# Mutational analysis of a minibinder against Erv1

The surface covered by the binder spanned several helices and adjoining loops in the ERV/ALR sulfhydryl oxidase domain of Erv1, the mitochondrial FAD-linked sulfhydryl oxidase of *Schizosaccharomyces pombe*. It combined small helical residues with aromatic loop residues and scattered basic side chains.

Target sequence: RLPDVAELGRSTWTFLHAMAANFPKNPTPTQQNDMSSFLYNFSKFYPCWSCAEDLRIWMAKYGNSPRVDSRESLCEWICEAHNDVNERLGKPLFNCQVWSKKA

Starting sequence of the 65-residue minibinder: MLSKDDERLLQRAFEKALENGMDEDQATHFAFQVLAYVRQQDGEVSEEEKERIINEAISAFLKSN

Computed backbone of the complex, before any changes:
């Protein structure tokens, strides 16, 4: 049974979140550049045309370029990207800094 | 690399998210948010602490929505 568009989207976000969780805690400059390039190229070729265009538009906004300086930054960025998609779908959003040390 | 411990954590967090009204996409996002936080901790995280982390994240999600 072939996955539908919603299943493809869920699998895609699963991959992105898993990739971010496995990203180096302190990535080298080469690793940072490669991840940033990967994310931009991914957004260009992702097969869900409606989702991918919205993601590219969001990524082009000031302050929304991929944050690849650490695992924590990348995980937060993926969370923010996922929230943008979910906001357009009318779905609840996640707090991307649930355990942030603010006290 | 996902360990067997990581997979158990993901499954537990996913199930907890579904129990609290998240759909499968949200539960997946939630599960990996938990995993990322657990992996960010220095040293080994006990099963008791993992459950506490999950419950804190559930509470944060419910307060935001």

The binder's second helix ran across target Thr14, His17 and Ala18 and, together with its third helix, met the target loop bearing Phe94 and Trp99. All structures and binding outcomes described here were computed rather than measured. Each trial modified the current lead, the best design up to that point, and was compared with it.

## Trial 1. F30Y

F30Y added a hydroxyl to binder Phe30, which rested against target Phe94 from the second helix. The model indicated that the mutation left the interface intact, and the starting design remained the lead. Tyr30 still met Phe94, suggesting that either ring could supply this packing.

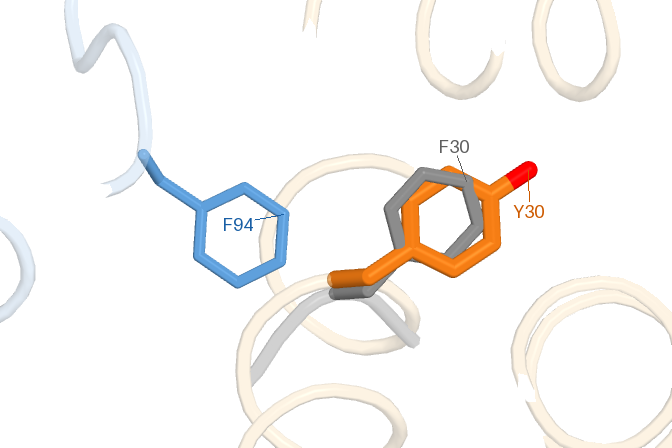
F30Y beside target Phe94, with the old side chain in gray, the new one in orange and the target in blue. In every panel, a dashed line is a polar contact in that particular model; the text follows the consensus of the predictions, so the two can differ.

## Trial 2. L35D

L35D placed a charge at binder Leu35, a second-helix residue that only grazed target Ala21. Engineered into the current lead, the mutation was predicted to preserve binding, and it was not retained. Asp35 was equally peripheral, which probably explained the tolerance for such different chemistry.

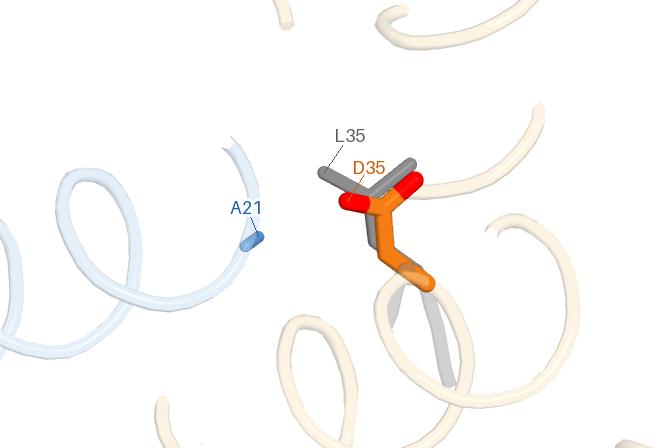
L35D beside target Ala21.

## Trial 3. D42Q

D42Q neutralized binder Asp42, a loop residue in a salt bridge with target Lys25. It had no appreciable effect on predicted binding and was set aside. Gln42 scarcely reached Lys25, so the bridge appeared dispensable.

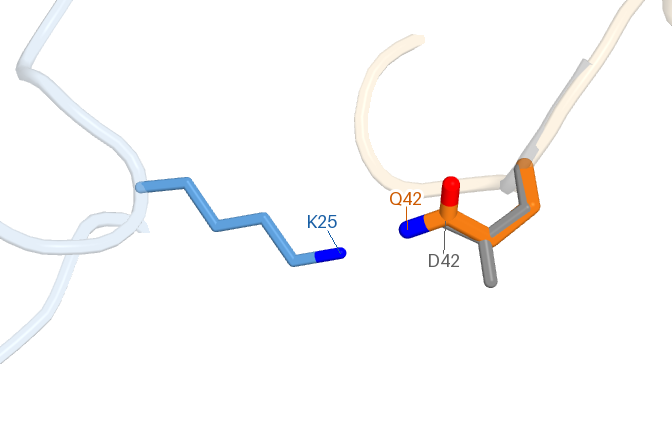
D42Q with target Lys25.

## Trial 4. D42E

D42E kept the charge that paired with target Lys25 but lengthened the side chain. Once it was introduced, the modelled interaction persisted essentially unaltered, and Asp42 stayed. Glu42 made no lasting target contact, again implying that this ion pair contributed little.

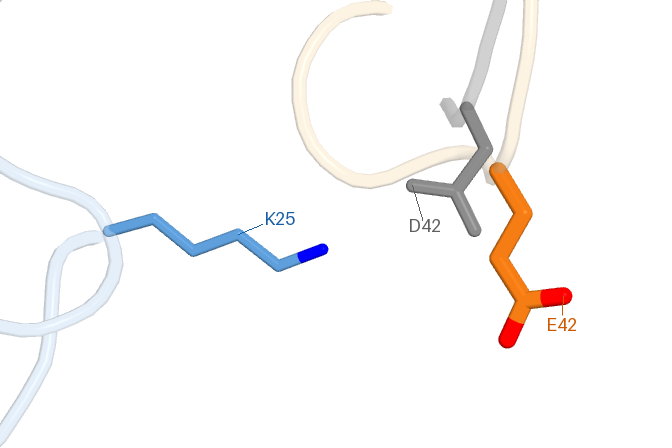
D42E with target Lys25.

## Trial 5. D25E

D25E extended binder Asp25 in the second helix, which lay against target Arg10, hydrogen-bonded to His82 and formed a salt bridge with Lys91. With D25E in the sequence, predicted affinity was slightly higher, and the variant became the current lead. Glu25 kept these interactions and also packed against His82, while binder Gln40 came to rest on target Lys25. The extra methylene may have improved the fit without sacrificing the charge.

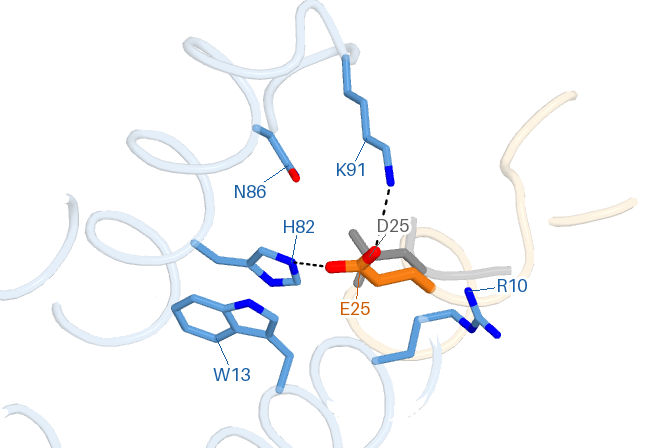
D25E among target Arg10, Trp13, His82, Asn86 and Lys91.

## Trial 6. A57G

A57G removed the methyl group of binder Ala57, which contacted target Trp99 from the third helix. According to the model, the interface was about as strong as before, and the lead stood. Gly57 only brushed target Val98 and Trp99, but binder Phe30 exchanged its contact with Phe94 for one with Trp99, perhaps compensating.

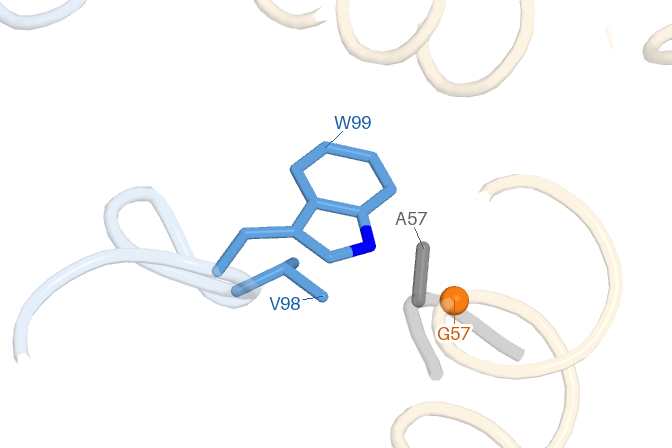
A57G beside target Val98 and Trp99.

## Trial 7. R39K

R39K replaced binder Arg39 in the second helix, which hydrogen-bonded to target Asn22 and the backbone of Ala21. Built into the current lead, the mutation loosened predicted binding and was rejected. Lys39 lay against target Arg71 instead, and other contacts disappeared, including the backbone hydrogen bond from binder Met1 to target Asn22. The contacts did not establish which change mattered.

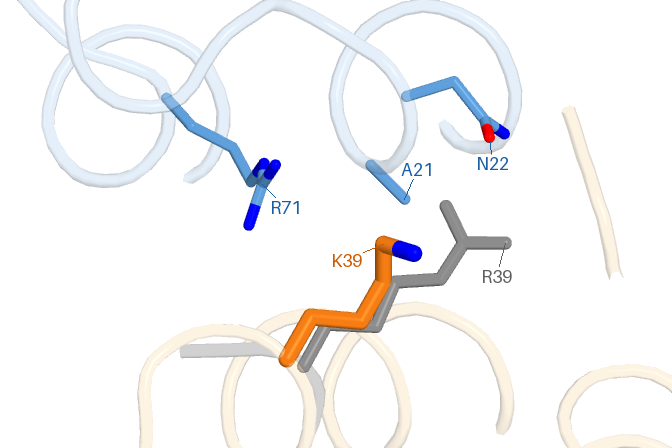
R39K with target Ala21, Asn22 and Arg71.

## Trial 8. A36V

A36V enlarged binder Ala36, a second-helix residue touching target Cys75. It had essentially no effect on computed binding and was not kept. Val36 reached target Ala21 as well as Cys75, a gain possibly offset by losses elsewhere, such as the hydrogen bond between binder His29 and target His82.

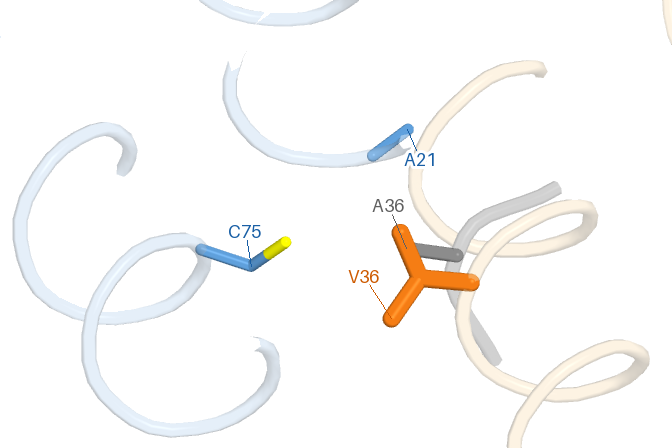
A36V with target Ala21 and Cys75.

## Trial 9. Y37V

Y37V removed the ring of binder Tyr37, which leaned on target Trp99 from the second helix. Once it was introduced, the predicted interaction weakened, so Tyr37 was retained. The binder could not be placed reliably, leaving its new contacts unknown. Valine may have been too short to cover the indole, and its β-branching generally suits helices poorly.

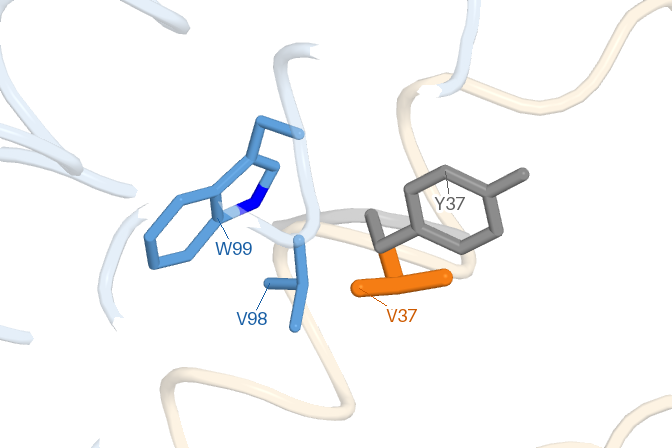
Y37V with target Val98 and Trp99.

## Trial 10. Q33V

Q33V replaced binder Gln33 in the second helix, which hydrogen-bonded to the backbone of target Asn95 and touched Trp99. With this mutation in place, affinity was expected to be lower, and the lead was unchanged. The model gave no dependable binding geometry, so any explanation was tentative, but valine lacked both the reach and the amide of glutamine.

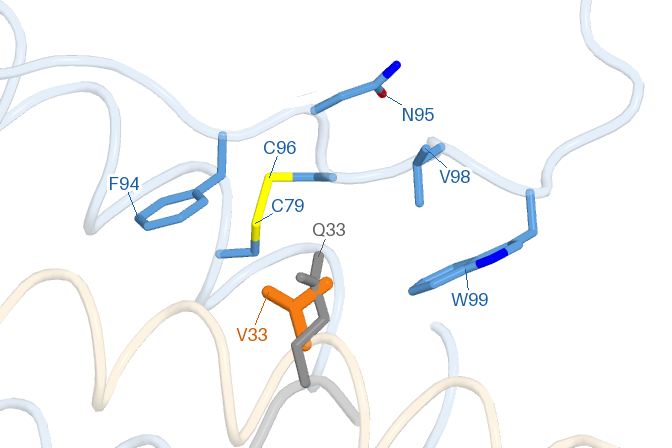
Q33V among target Cys79, Phe94, Asn95, Cys96, Val98 and Trp99.

## Trial 11. Q26D

Q26D introduced an acid at binder Gln26, a second-helix neighbour of target Phe94. The model found the strength of the interface little changed, and the mutation was not adopted. Asp26 hydrogen-bonded to target Asn86, formed a salt bridge with Lys91 and contacted Pro92 and Phe94. The cost of desolvating a carboxylate, or hydrogen bonds lost by binder His29 and Arg39, may have cancelled these gains.

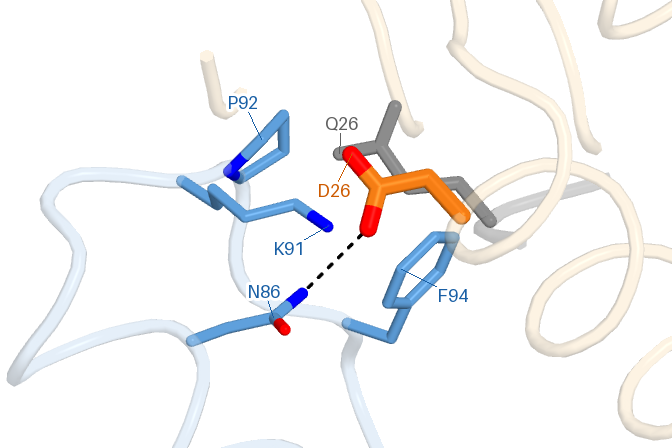
Q26D among target Asn86, Lys91, Pro92 and Phe94.

## Trial 12. M1H and R39L

M1H altered the binder's N-terminal residue, whose backbone bonded to target Asn22, while R39L removed the side chain that bonded to target Ala21 and Asn22. Engineered into the current lead, the pair preserved predicted binding and was not carried forward. His1 kept the backbone bond. Leu39 packed against target Ala21 and Arg71 and made a backbone hydrogen bond to the latter, possibly substituting for the arginine's polar contacts.

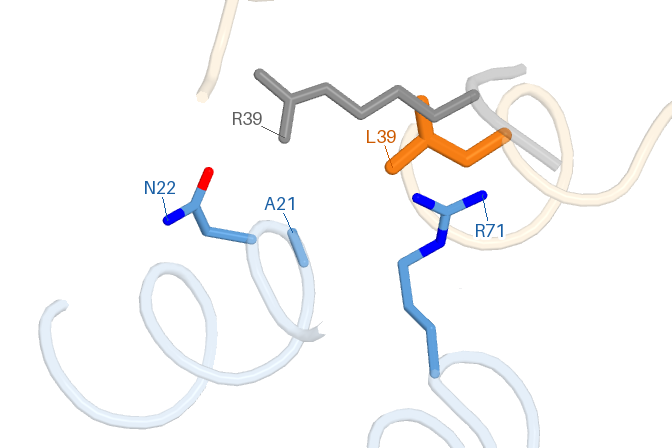
R39L with target Ala21, Asn22 and Arg71.

## Trial 13. Q26D and F32L

Q26D, beside target Phe94, was combined with F32L, which removed a second-helix ring lying over target His17 and Ala18. The pair weakened computed binding and was discarded. Asp26 again engaged target Asn86 and Lys91, and Leu32 touched Thr14, His17 and Ala18. Because Q26D alone had been neutral, F32L was the likelier cause, perhaps because leucine fitted this surface less closely than a flat ring.

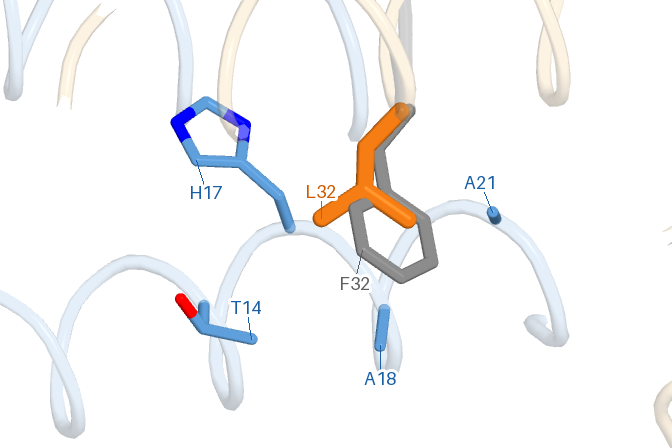
F32L with target Thr14, His17, Ala18 and Ala21.

## Trial 14. L2F and F30L

L2F changed binder Leu2, a loop residue with no persistent target contact, and F30L changed the ring resting on target Phe94. Once both were introduced, the modelled interaction strengthened greatly, and this variant became the current lead. Phe2 lay across target Ala18, Ala21 and Asn22, while Leu30 maintained the Phe94 contact. The newly covered patch offered a plausible explanation, although neither mutation was tested alone.

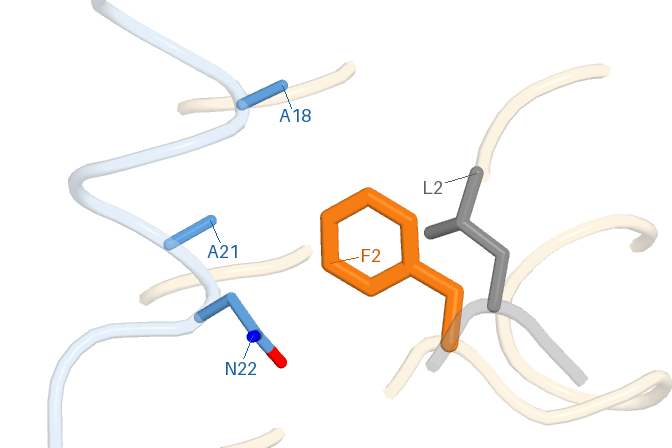
L2F with target Ala18, Ala21 and Asn22.

## Trial 15. Q26E and R39K

Q26E altered the binder glutamine touching target Phe94, and R39K replaced the arginine that bonded to target Ala21, Asn22 and now, through its backbone, Arg71. With both in the sequence, predicted affinity was about the same, and neither was kept. Glu26 only skimmed target Pro92 and Phe94, while Lys39 retained the backbone bond and packed against the like-charged Arg71. The earlier penalty for R39K therefore seemed to depend on the surrounding sequence.

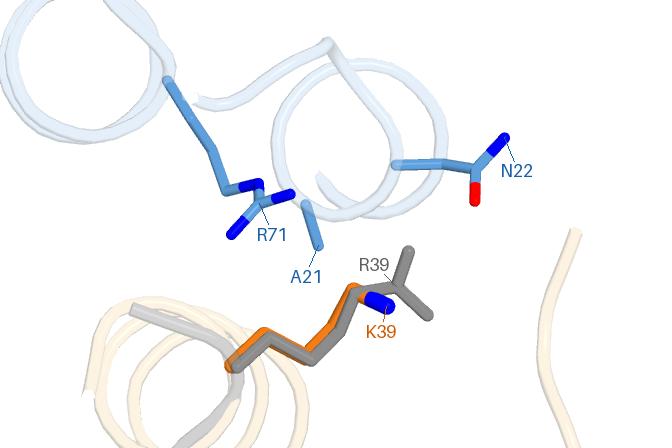
R39K beside target Ala21, Asn22 and Arg71.

## Trial 16. F2Y

F2Y added a hydroxyl to binder Phe2, which covered target Ala18, Ala21 and Asn22. The model indicated a weaker interface, and Phe2 was retained. Tyr2 touched and hydrogen-bonded to Asn22 but no longer packed against the alanines, suggesting that the polar bond was a poor exchange for nonpolar burial.

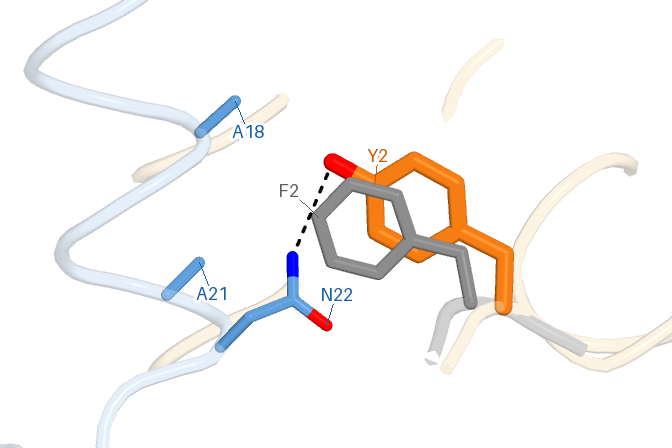
F2Y with target Ala18, Ala21 and Asn22.

## Trial 17. Q40D

Q40D placed an acid at binder Gln40 in the second helix, which lay against target Lys25 and made a backbone hydrogen bond to it. Engineered into the current lead, the mutation tightened predicted binding and was adopted. Asp40 kept the backbone bond and formed a salt bridge with target Arg71, although binder Phe2 lost contact with target Ala21. The carboxylate probably suited this basic region and may have eased repulsion between binder Arg39 and target Arg71.

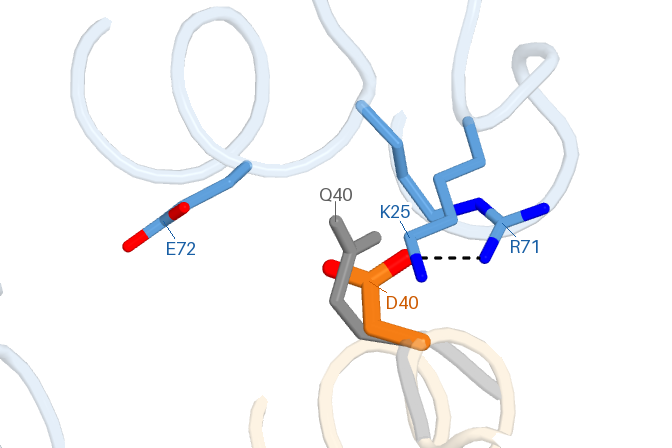
Q40D with target Lys25, Arg71 and Glu72.

## The final design and the preferences of the target

The best design carried L2F, D25E, F30L and Q40D. It was predicted to bind far better than the starting design, and its interface was modelled with confidence.

Final sequence: MFSKDDERLLQRAFEKALENGMDEEQATHLAFQVLAYVRDQDGEVSEEEKERIINEAISAFLKSN

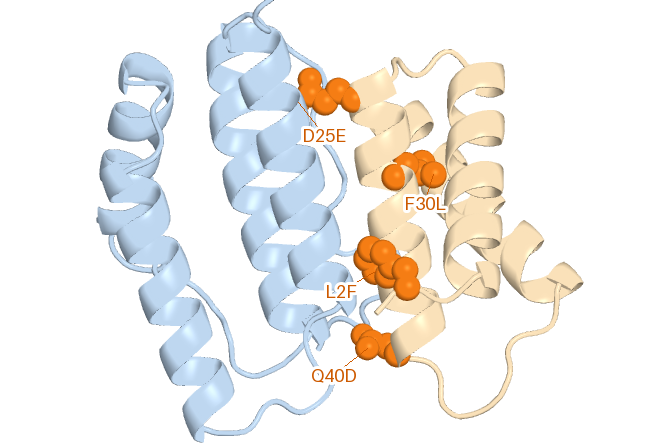
The final complex, with the target in pale blue, the binder in pale orange and the side chains that differ from the start as orange spheres.

The predictions favored an interface carried by the binder's second helix, with an aromatic Phe32 over target His17 and Ala18, the Gln33 amide at the backbone of target Asn95, and the Tyr37 ring against target Trp99. At binder position 2, they preferred phenylalanine to tyrosine on the patch around target Ala18. Position 30 accommodated either a ring or, alongside Phe2, leucine against target Phe94. Acids were favored at particular basic sites: Asp40 near target Arg71 and, slightly, glutamate over aspartate at position 25 near target His82 and Lys91.

Salt bridges were not uniformly useful, since adding one at binder position 26 or removing one at position 42 left predicted binding much the same, as did the mutations tried at positions 35, 36 and 57. Arginine was the safest choice at position 39, although replacements were tolerated in combination with other mutations. The predictions argued against valine at positions 33 and 37, a ring hydroxyl at position 2 and, less certainly, leucine at position 32.